The target is an Fe2OG dioxygenase domain-containing protein from Fusarium.

Target sequence: MAPVPRNDSITRGIVNRAKSLQGWRGKSTFIEQMKAQRYPVNGFFAWHEDYDGRMDIGNRITTFMVYLNDDFTGGGTNFPLIERPADKRWCGIIDCEDNEYPGVTFKPIKGSAVFWENMYPNGSLHPDVRHASLPVISGQKLGLNIFGWDKNWTLPR

Starting binder: MDLIWIDPEDFLNNPSGSSSSSDEKIIGIIWLDSSPKYPGSVIYVLVLYKNGKFEILDVVRVINGKTIELTEEEKEEILKQVEERLGSYFR

Folding the sequences together gives this model.
């Protein structure tokens, strides 16, 4: 049976504080309940955008992705439509040896994160943030996605 | 993929854990710039979060195989946006 989330006064306090701190887009925004993801060897998540078509109460306007560990190999995060820097100064964060995938691939570094916005200001999805969790080669990957929501969002006509 | 529940306060505000430097966080930001001068460019921002403050470690614009430096005025605006967009995740 899947773990049941803590739903007590402490948990409600944390959610309410997160909602009050999420004021950059007004009171309609909130932070989705967080879940860590575990990827075993060969685990991956194919190229996608973070738009959640199964939820009809709004959409994910931001993603704050955290690497919870890095004692594994593989498992980078590839954005095939986003051009990587031309020089080597970012190679501590970006896989500059990635000759297999176009765009940019971020390396897992424990405790580091990547942040991007999924929506243009008019509410349309930004397709260039399409990304994948590449296959894990050895060990296991623990990742955390923190999604910011706008529950008043509607599709542009 | 397996899902586990994580208390966001344990991570976002004060992720206690091992003796490593867990109080510092490196955050990469990808901003897709739609300005008329650089349509389709990407701004990469590398940010350190430490002691309750954000510090920009590096910022570059990437377009058409070129890396373009930002002005000091542009970097100040980037820091303001970092504080506005990410500050709520950290307090």
């Amino acid at each position: 049976m899947a773990p049941v989330p803590r739903n007590d006064s402490i948990t409600r306090g944390i959610v309410n504080r997160a909602k009050s701190l999420q004021g950059w887009r007004g009171k309609s925004t909130f932070i989705e309940q967080m879940k860590a993801q575990r990827y075993p060897v060969n685990g991956f998540f194919a190229w996608h955008e973070d738009y959640d078509g199964r939820m009809d109460i709004g959409n994910r306007i931001t993603t704050f992705m955290v690497y919870l560990n890095d004692d594994f190999t593989g498992g980078g995060t590839n954005f095939p439509l986003i051009e990587r820097p031309a020089d080597k100064r970012w190679c501590g964060i970006i896989d500059c040896e990635d000759n297999e995938y176009p765009g940019v691939t971020f390396k897992p570094i424990k405790g580091s994160a990547v942040f991007w916005e999924n929506m243009y200001p008019n509410g349309s999805l930004h397709p260039d943030v399409r990304h994948a969790s590449l296959p894990v080669i050895s060990g296991q990957k623990l990742g955390l996605n923190i999604f910011g929501w706008d529950k008043n969002w509607t599709l542009p006509r | 993929m397996d899902l586990i529940w994580i208390d966001p306060e344990d991570f976002l505000n004060n992720p206690s854990g091992s003796s490593s430097s867990s109080d510092e966080k490196i955050i990469g930001i990808i901003w897709l710039d739609s300005s008329p001068k650089y349509p389709g460019s990407v701004i990469y921002v590398l940010v350190l979060y430490k002691n309750g403050k954000f510090e920009i470690l590096d910022v570059v614009r990437v377009i058409n195989g070129k890396t373009i430096e930002l002005t000091e005025e542009e970097k100040e605006e980037i820091l303001k946006q970092v504080e506005e967009r990410l500050g709520s995740y950290f307090r």

Every structure and outcome here is a computed prediction, and no binding was measured.

The first round changes the binder's Leu3 to Arg, Leu86 to Ser and Phe90 to Asp. Leu3 rests against the target's Lys35 and Gln37, while the two helix residues share its Phe64, with Leu86 also reaching Phe115. Is this variant a poorer predicted binder than the starting design?

Yes, far poorer. No reliable arrangement of the complex emerges. Small polar side chains probably leave the target's aromatic patch uncovered, though no single replacement can be blamed.

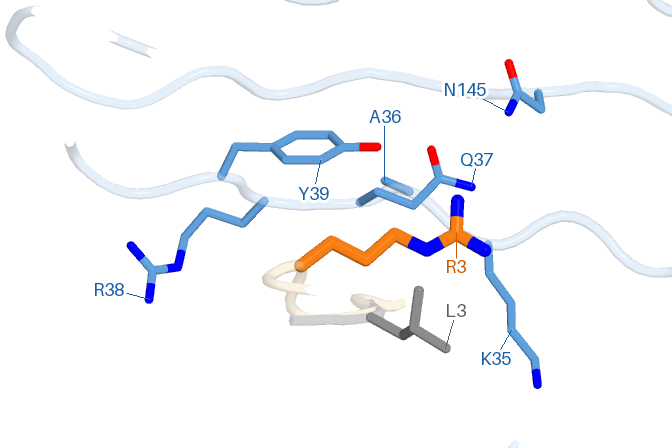
Leu3 to Arg is overlaid on the earlier pose near target Lys35, Gln37 and Tyr39, with the old side chain gray, the new one orange and target residues blue. Here and below, any dashes link polar atoms that lie close in one sampled model; some don't hold up in repeat predictions, and the text doesn't count them.

Next come Asp58 to Phe, Gly65 to Pro and Leu86 to Gln. Asp58 forms a salt bridge with the target's Arg89 and a hydrogen bond with its Trp90, Gly65's backbone bonds to its Glu83, and Leu86 covers its aromatic patch. Is this variant worth pursuing?

No, it is predicted to bind much worse, and its placement is uncertain. Phenylalanine cannot pair with a charge, proline has no backbone NH to donate, and position 86 again turns polar. Any of these could contribute.

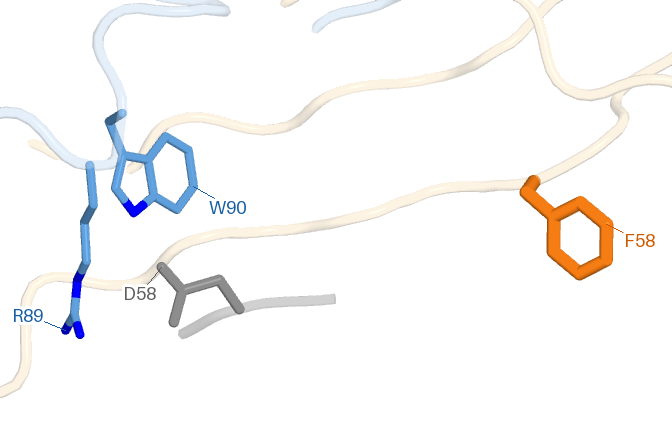
Asp58 to Phe is overlaid on the earlier pose beside target Arg89 and Trp90.

Binder Ile29 touches target Phe115, Leu32 meets target Ile82, His126 and Asp128, and Tyr44 bonds to the backbone of target Glu83 while lying against Pro85, Trp90 and Phe106. What is the predicted outcome of Ile29 to Ala, Leu32 to Phe and Tyr44 to Thr?

A large reduction in binding. The model finds no convincing complex, perhaps because threonine is too short to reach tyrosine's partners.

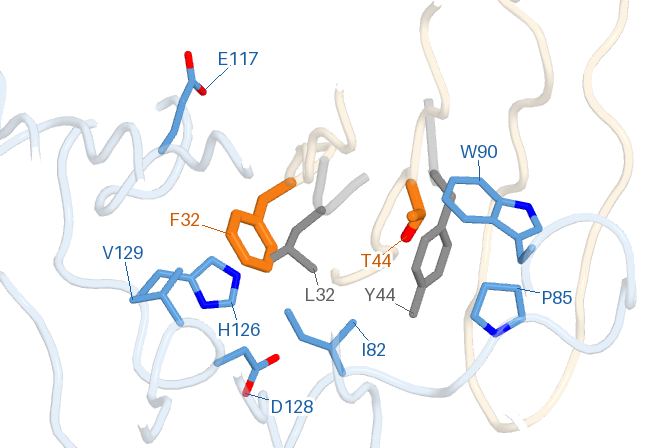
Tyr44 to Thr and Leu32 to Phe are shown with target Ile82, Pro85, Trp90 and His126.

Ile4 pairs backbone to backbone with target Ala36, and Phe90 touches target Phe64. Do Ile4 to Arg and Phe90 to Asp favour binding or disfavour it?

They disfavour it in the prediction. The binder shifts, Arg4 only grazes target Ala2, Asp90 has no lasting partner, and several contacts around target Met34 disappear. Both positions seem ill suited to these charges.

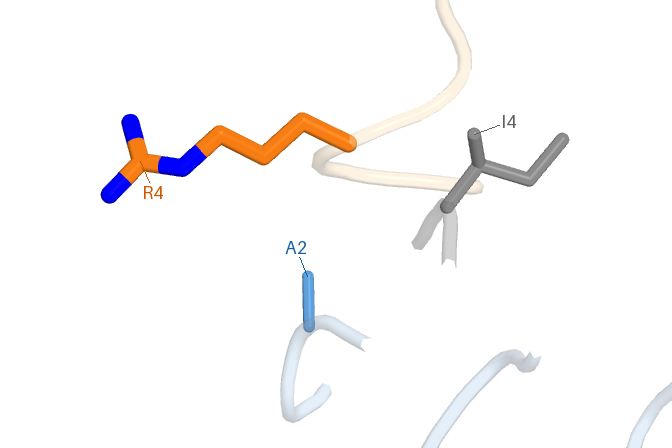
Ile4 to Arg appears near target Ala2, with the old binder overlaid on the new pose.

Met1 lies against target Gln37 and Tyr39, and Lys66 brushes target Glu83. Do Met1 to Leu and Lys66 to Tyr compromise recognition?

Yes, predicted recognition suffers badly. The binder docks differently, with Leu1 just reaching target Arg17 and Tyr66 unengaged. These few contacts do not explain so large an effect.

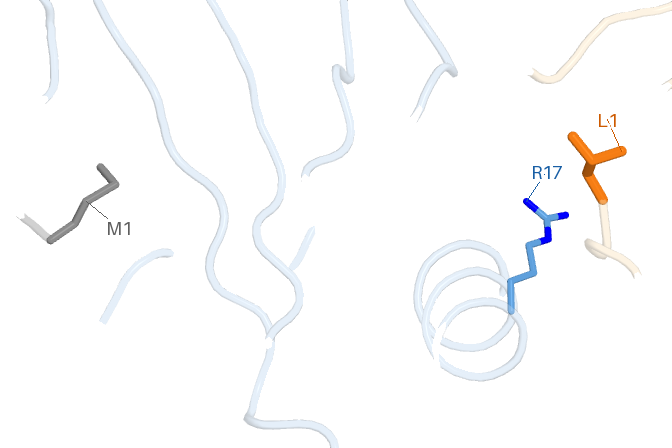
Met1 to Leu appears near target Arg17, with the old binder overlaid on the new pose.

On the binder's second strand, Lys25 grazes target Gly111, and Trp31 grazes target Phe115 and Glu117. Do Lys25 to Leu and Trp31 to Phe make a poorer binder?

No, a better one is predicted, and it becomes the current lead. Leu25 nestles against target Ile10, Gly111 and Ser112, while Phe31 makes no consistent contact. The pose adjusts, moving the backbone pairing of binder Asp2 from target Arg38 to Phe44. Leucine plausibly suits the nonpolar surface at Ile10, although the two replacements are not separated.

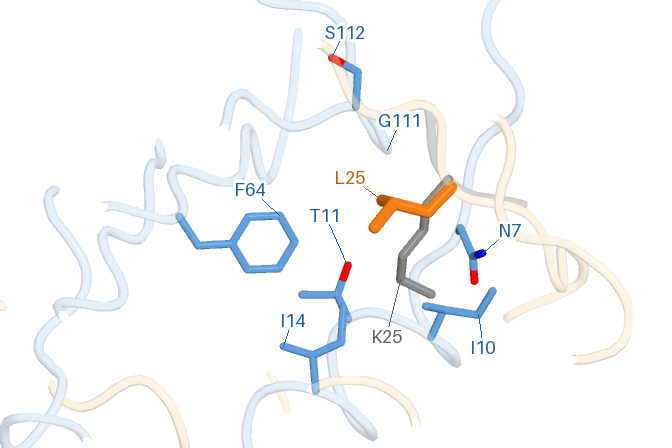
Lys25 to Leu is shown with target Ile10, Gly111 and Ser112.

In the current lead, Ile30 sits among target Phe79, Ile82 and Phe106 and bonds through its backbone to Phe115. Tyr49 touches target Ile10, and Gly65 bonds to target Glu83. Are Ile30 to Trp, Tyr49 to Arg and Gly65 to Met worth pursuing?

No, computed binding is far worse. Trp30 additionally reaches target Trp116, but both backbone bonds vanish and Arg49 finds no partner. The large ring may push the paired strands apart.

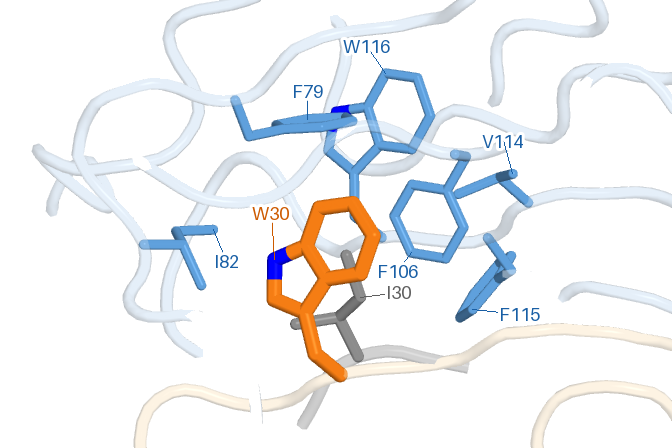
Ile30 to Trp is shown among target Phe79, Ile82, Phe106 and Trp116.

Glu24 skims the target near Ile10 and Gly111, Leu46 contacts its Trp90 and Ile93, and Val62 contacts its Glu83 and Pro85. What is the binding outcome of Glu24 to Val, Leu46 to Trp and Val62 to Arg?

A steep predicted reduction. Val24 remains marginal, Trp46 trades target Ile93 for Phe106, and Arg62 gains a salt bridge with Glu83 but leaves Pro85. The pose moves, suggesting that the larger side chains crowd this face.

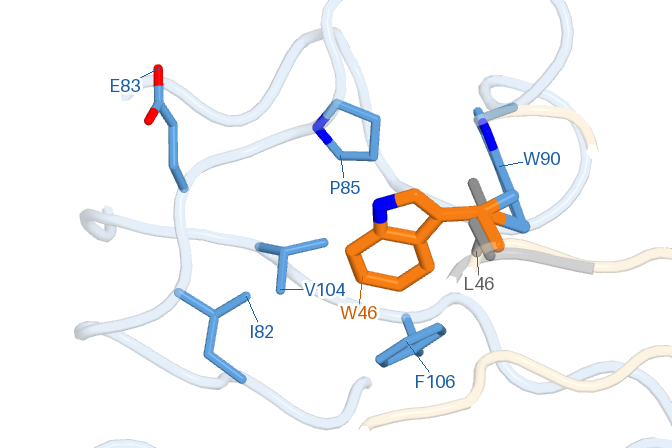
Leu46 to Trp appears near target Trp90 and Phe106, with the old binder overlaid on the new pose.

Another round tries Ile30 to Leu in the target's Phe79 pocket, Leu46 to Lys beside its Trp90 and Ile93, and Val59 to Ala at the fringe of that tryptophan. Does this favour binding or disfavour it?

Neither, the model suggests, so the current lead stays. Leu30 keeps the backbone bond and adds target Trp116, while Ala59 stays peripheral. Lys46 retains both partners, probably because its hydrocarbon stem can stand in for leucine.

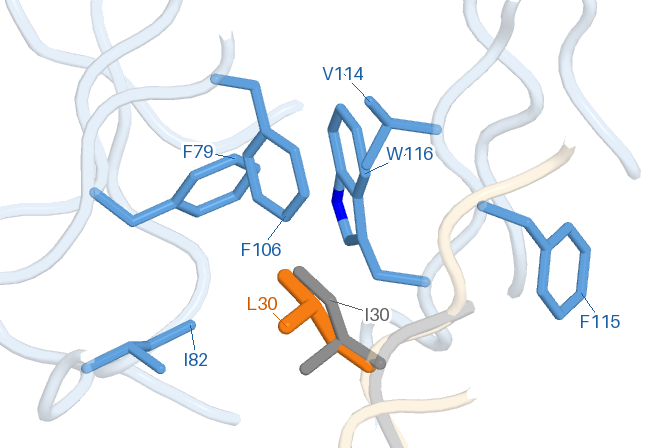
Ile30 to Leu is shown among target Phe79, Ile82, Phe106 and Trp116.

Ile4 now pairs with the backbone of target Arg38, and Glu69 forms a salt bridge with target Arg89. Do Ile4 to Val and Glu69 to Lys compromise recognition?

No, predicted recognition is essentially unaffected. Val4, another branched residue suited to strands, preserves the pairing. Lys69 loses the salt bridge, which therefore looks dispensable.

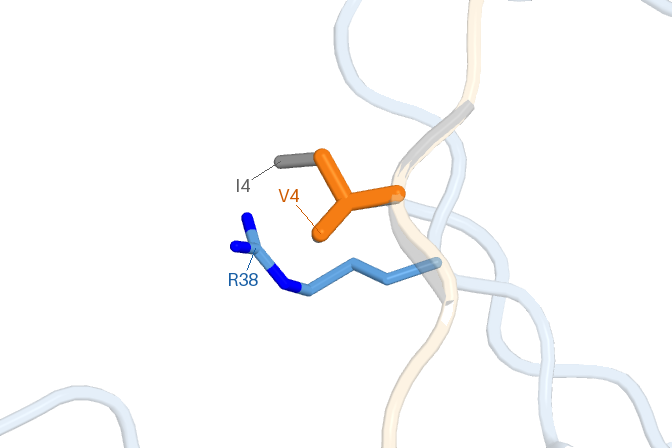
Ile4 to Val is shown beside target Arg38.

Ile30 fills its hydrophobic pocket, and Arg85 touches target Phe115 and forms a salt bridge with Glu117. Do Ile30 to Tyr and Arg85 to Ser give a poorer binder than the current lead?

Yes, a poorer one is predicted. Tyr30 reaches target Trp116 but loses Phe106 and the backbone bond, and Ser85 loses the salt bridge. As with tryptophan, an aromatic ring at 30 may obstruct strand pairing.

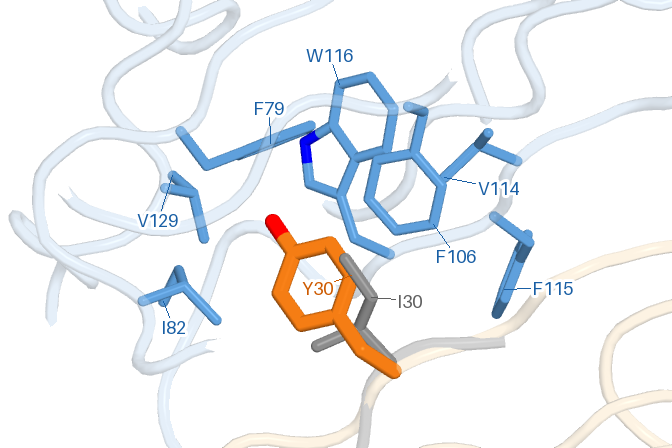
Ile30 to Tyr is shown with target Phe79, Ile82, Phe115 and Trp116.

Thr67 bonds to the backbone of target Ala86, Phe90 now contacts target Ile10 and Ile14, and Arg91's backbone bonds to target Arg17. Are Thr67 to Phe, Phe90 to Asp and Arg91 to Asp worth pursuing?

No, modelled binding is worse. The binder shifts, Phe67 leans on target Asp87 without the old bond, and both aspartates disengage. Every variant with Asp90 has fared poorly, consistent with a nonpolar site, though it never appears alone.

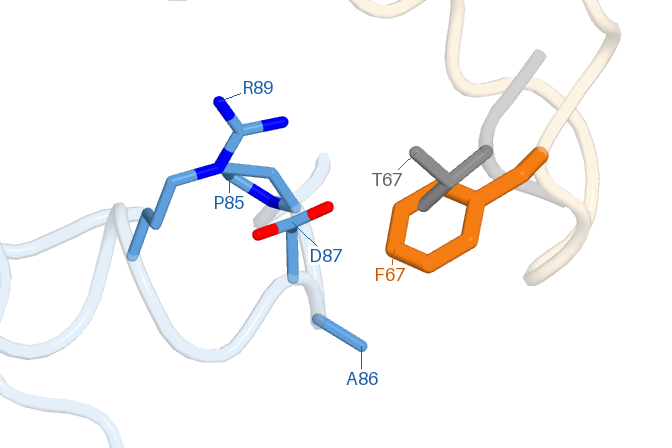
Thr67 to Phe is shown near target Ala86 and Asp87.

Leu25 contacts target Ile10, Gly111 and Ser112, and Ser88 touches target Leu21. What is the binding outcome of Leu25 to Lys and Ser88 to Lys?

A large predicted reduction. Lys25 merely brushes target Gly111, Lys88 moves to target Trp24, and binder Asp2 loses its pairing with target Phe44. This supports a preference for leucine at 25, though Lys88 may share responsibility.

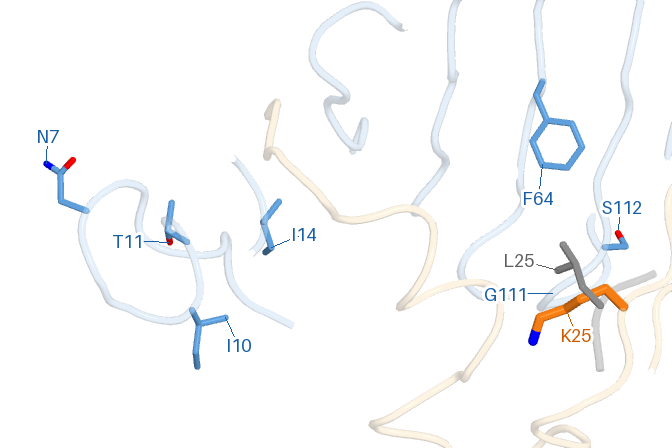
Leu25 to Lys is shown with target Ile10, Gly111 and Ser112.

Gly28 pairs with the backbone of target Ala113 and Phe115, Tyr44 bonds to target Glu83 and spreads across Pro85, Trp90 and Phe106, and Ser88 touches target Leu21. Do Gly28 to Ala, Tyr44 to His and Ser88 to Pro favour binding or disfavour it?

They favour it in the prediction, and this variant becomes the current lead. Ala28 keeps its pairing and adds target Phe106, which the smaller His44 gives up while retaining Glu83, Pro85 and Trp90. Pro88 meets both target Leu21 and Trp24. The fit may be snugger, but credit cannot be divided.

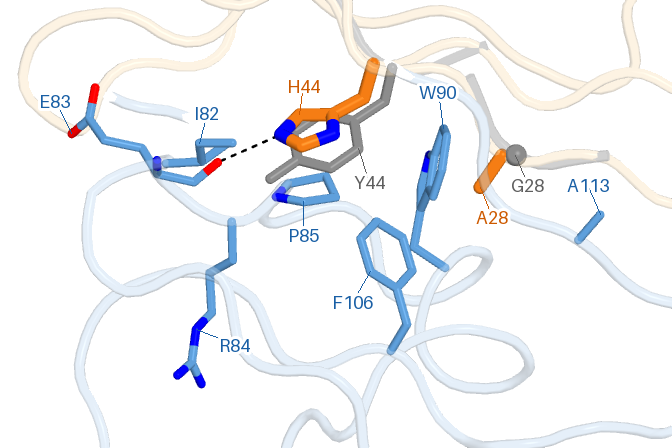
Tyr44 to His and Gly28 to Ala are shown with target Glu83, Pro85, Trp90 and Phe106.

Ser18, in a loop, grazes target Lys110, and Ile30 still occupies its pocket. Do Ser18 to Ile and Ile30 to Met compromise recognition?

No, computed recognition holds steady. Ile18 finds target Leu142, and Met30 adds target Trp116 while keeping the backbone bond. The pocket seems to accept various aliphatic chains without rewarding extra contact.

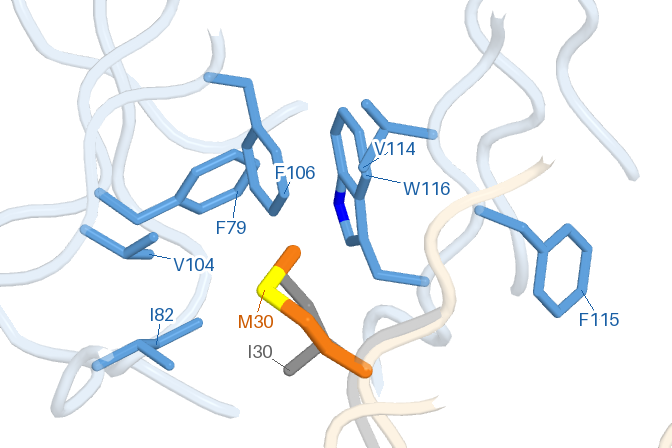
Ile30 to Met is shown among target Phe79, Ile82, Phe106 and Trp116.

Ile6 pairs with target Ala36, Phe11 contacts target Pro5, Leu68 and Leu142, and Leu32 contacts target Ile82 and His126. Do Ile6 to Gln, Phe11 to Ile and Leu32 to Met make a poorer binder?

No, an equivalent one is predicted. Gln6 keeps the pairing and bonds to target Arg38, Ile11 retains both target leucines, and Met32 trades target Ile82 for Tyr120. Preserving backbone bonds and nonpolar cover apparently suffices.

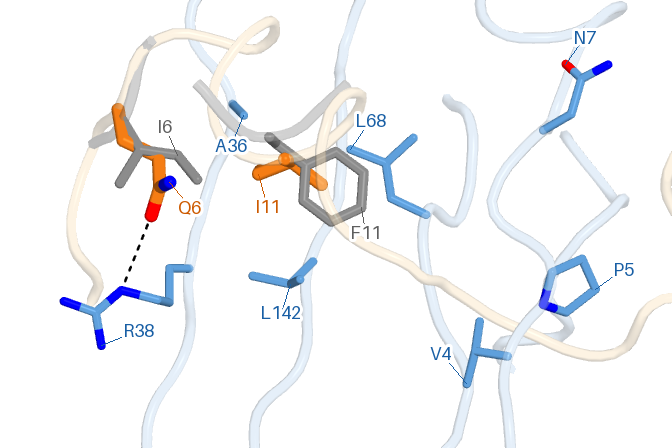
Phe11 to Ile and Ile6 to Gln are shown with target Ala36, Arg38, Leu68 and Leu142.

Glu9 forms a salt bridge with target Lys19, Ile29 touches target Phe115, and Gly65's backbone bonds to target Glu83. Are Glu9 to Asp, Ile29 to Tyr and Gly65 to Lys worth pursuing?

Not for predicted binding, which is about unchanged. All three interactions survive, the likely reason that little moves.

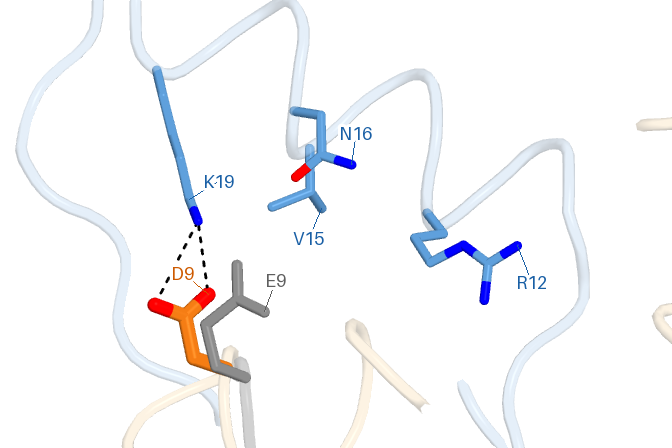
Glu9 to Asp is shown near target Lys19.

The best design overall carries Lys25 to Leu, Trp31 to Phe, Gly28 to Ala, Tyr44 to His and Ser88 to Pro. It is predicted to bind far better than the start, with a confidently modelled interface.

Final binder: MDLIWIDPEDFLNNPSGSSSSSDELIIAIIFLDSSPKYPGSVIHVLVLYKNGKFEILDVVRVINGKTIELTEEEKEEILKQVEERLGPYFR

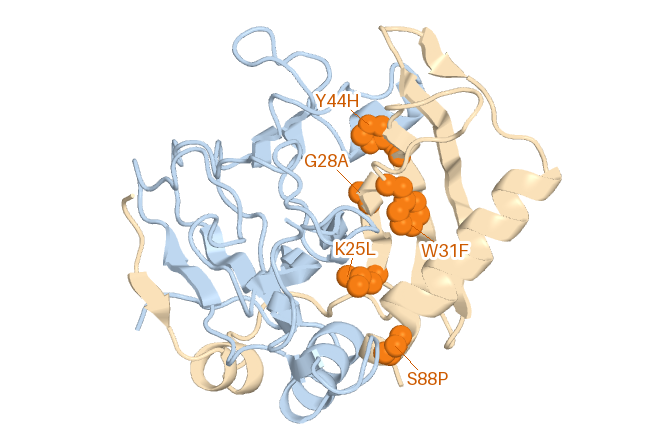
The final complex has the target in pale blue, the binder in pale orange and the changed side chains as orange spheres.

The predictions favour a binder that pairs two strands with the target: positions 2 to 6 along target Ala36, Arg38 and Phe44, and positions 26 to 30 along target Gly111, Ala113 and Phe115. On the second strand they favour leucine at 25, alanine at 28, and isoleucine, leucine or methionine at 30. Facing target Glu83, Pro85 and Trp90, they favour a hydrogen-bonding ring at 44, modest bulk at 46 and 62, and retaining Asp58 beside target Arg89. The binder's closing helix does best with nonpolar Leu86, Pro88 and Phe90 against target Phe115, Trp24 and Phe64, respectively.

Most of these preferences are inferred from grouped replacements. With that caution, the predictions argue against aromatic rings at 30, polar residues at 86, aspartate at 90, lysine at 25, and any added contact that costs a backbone bond.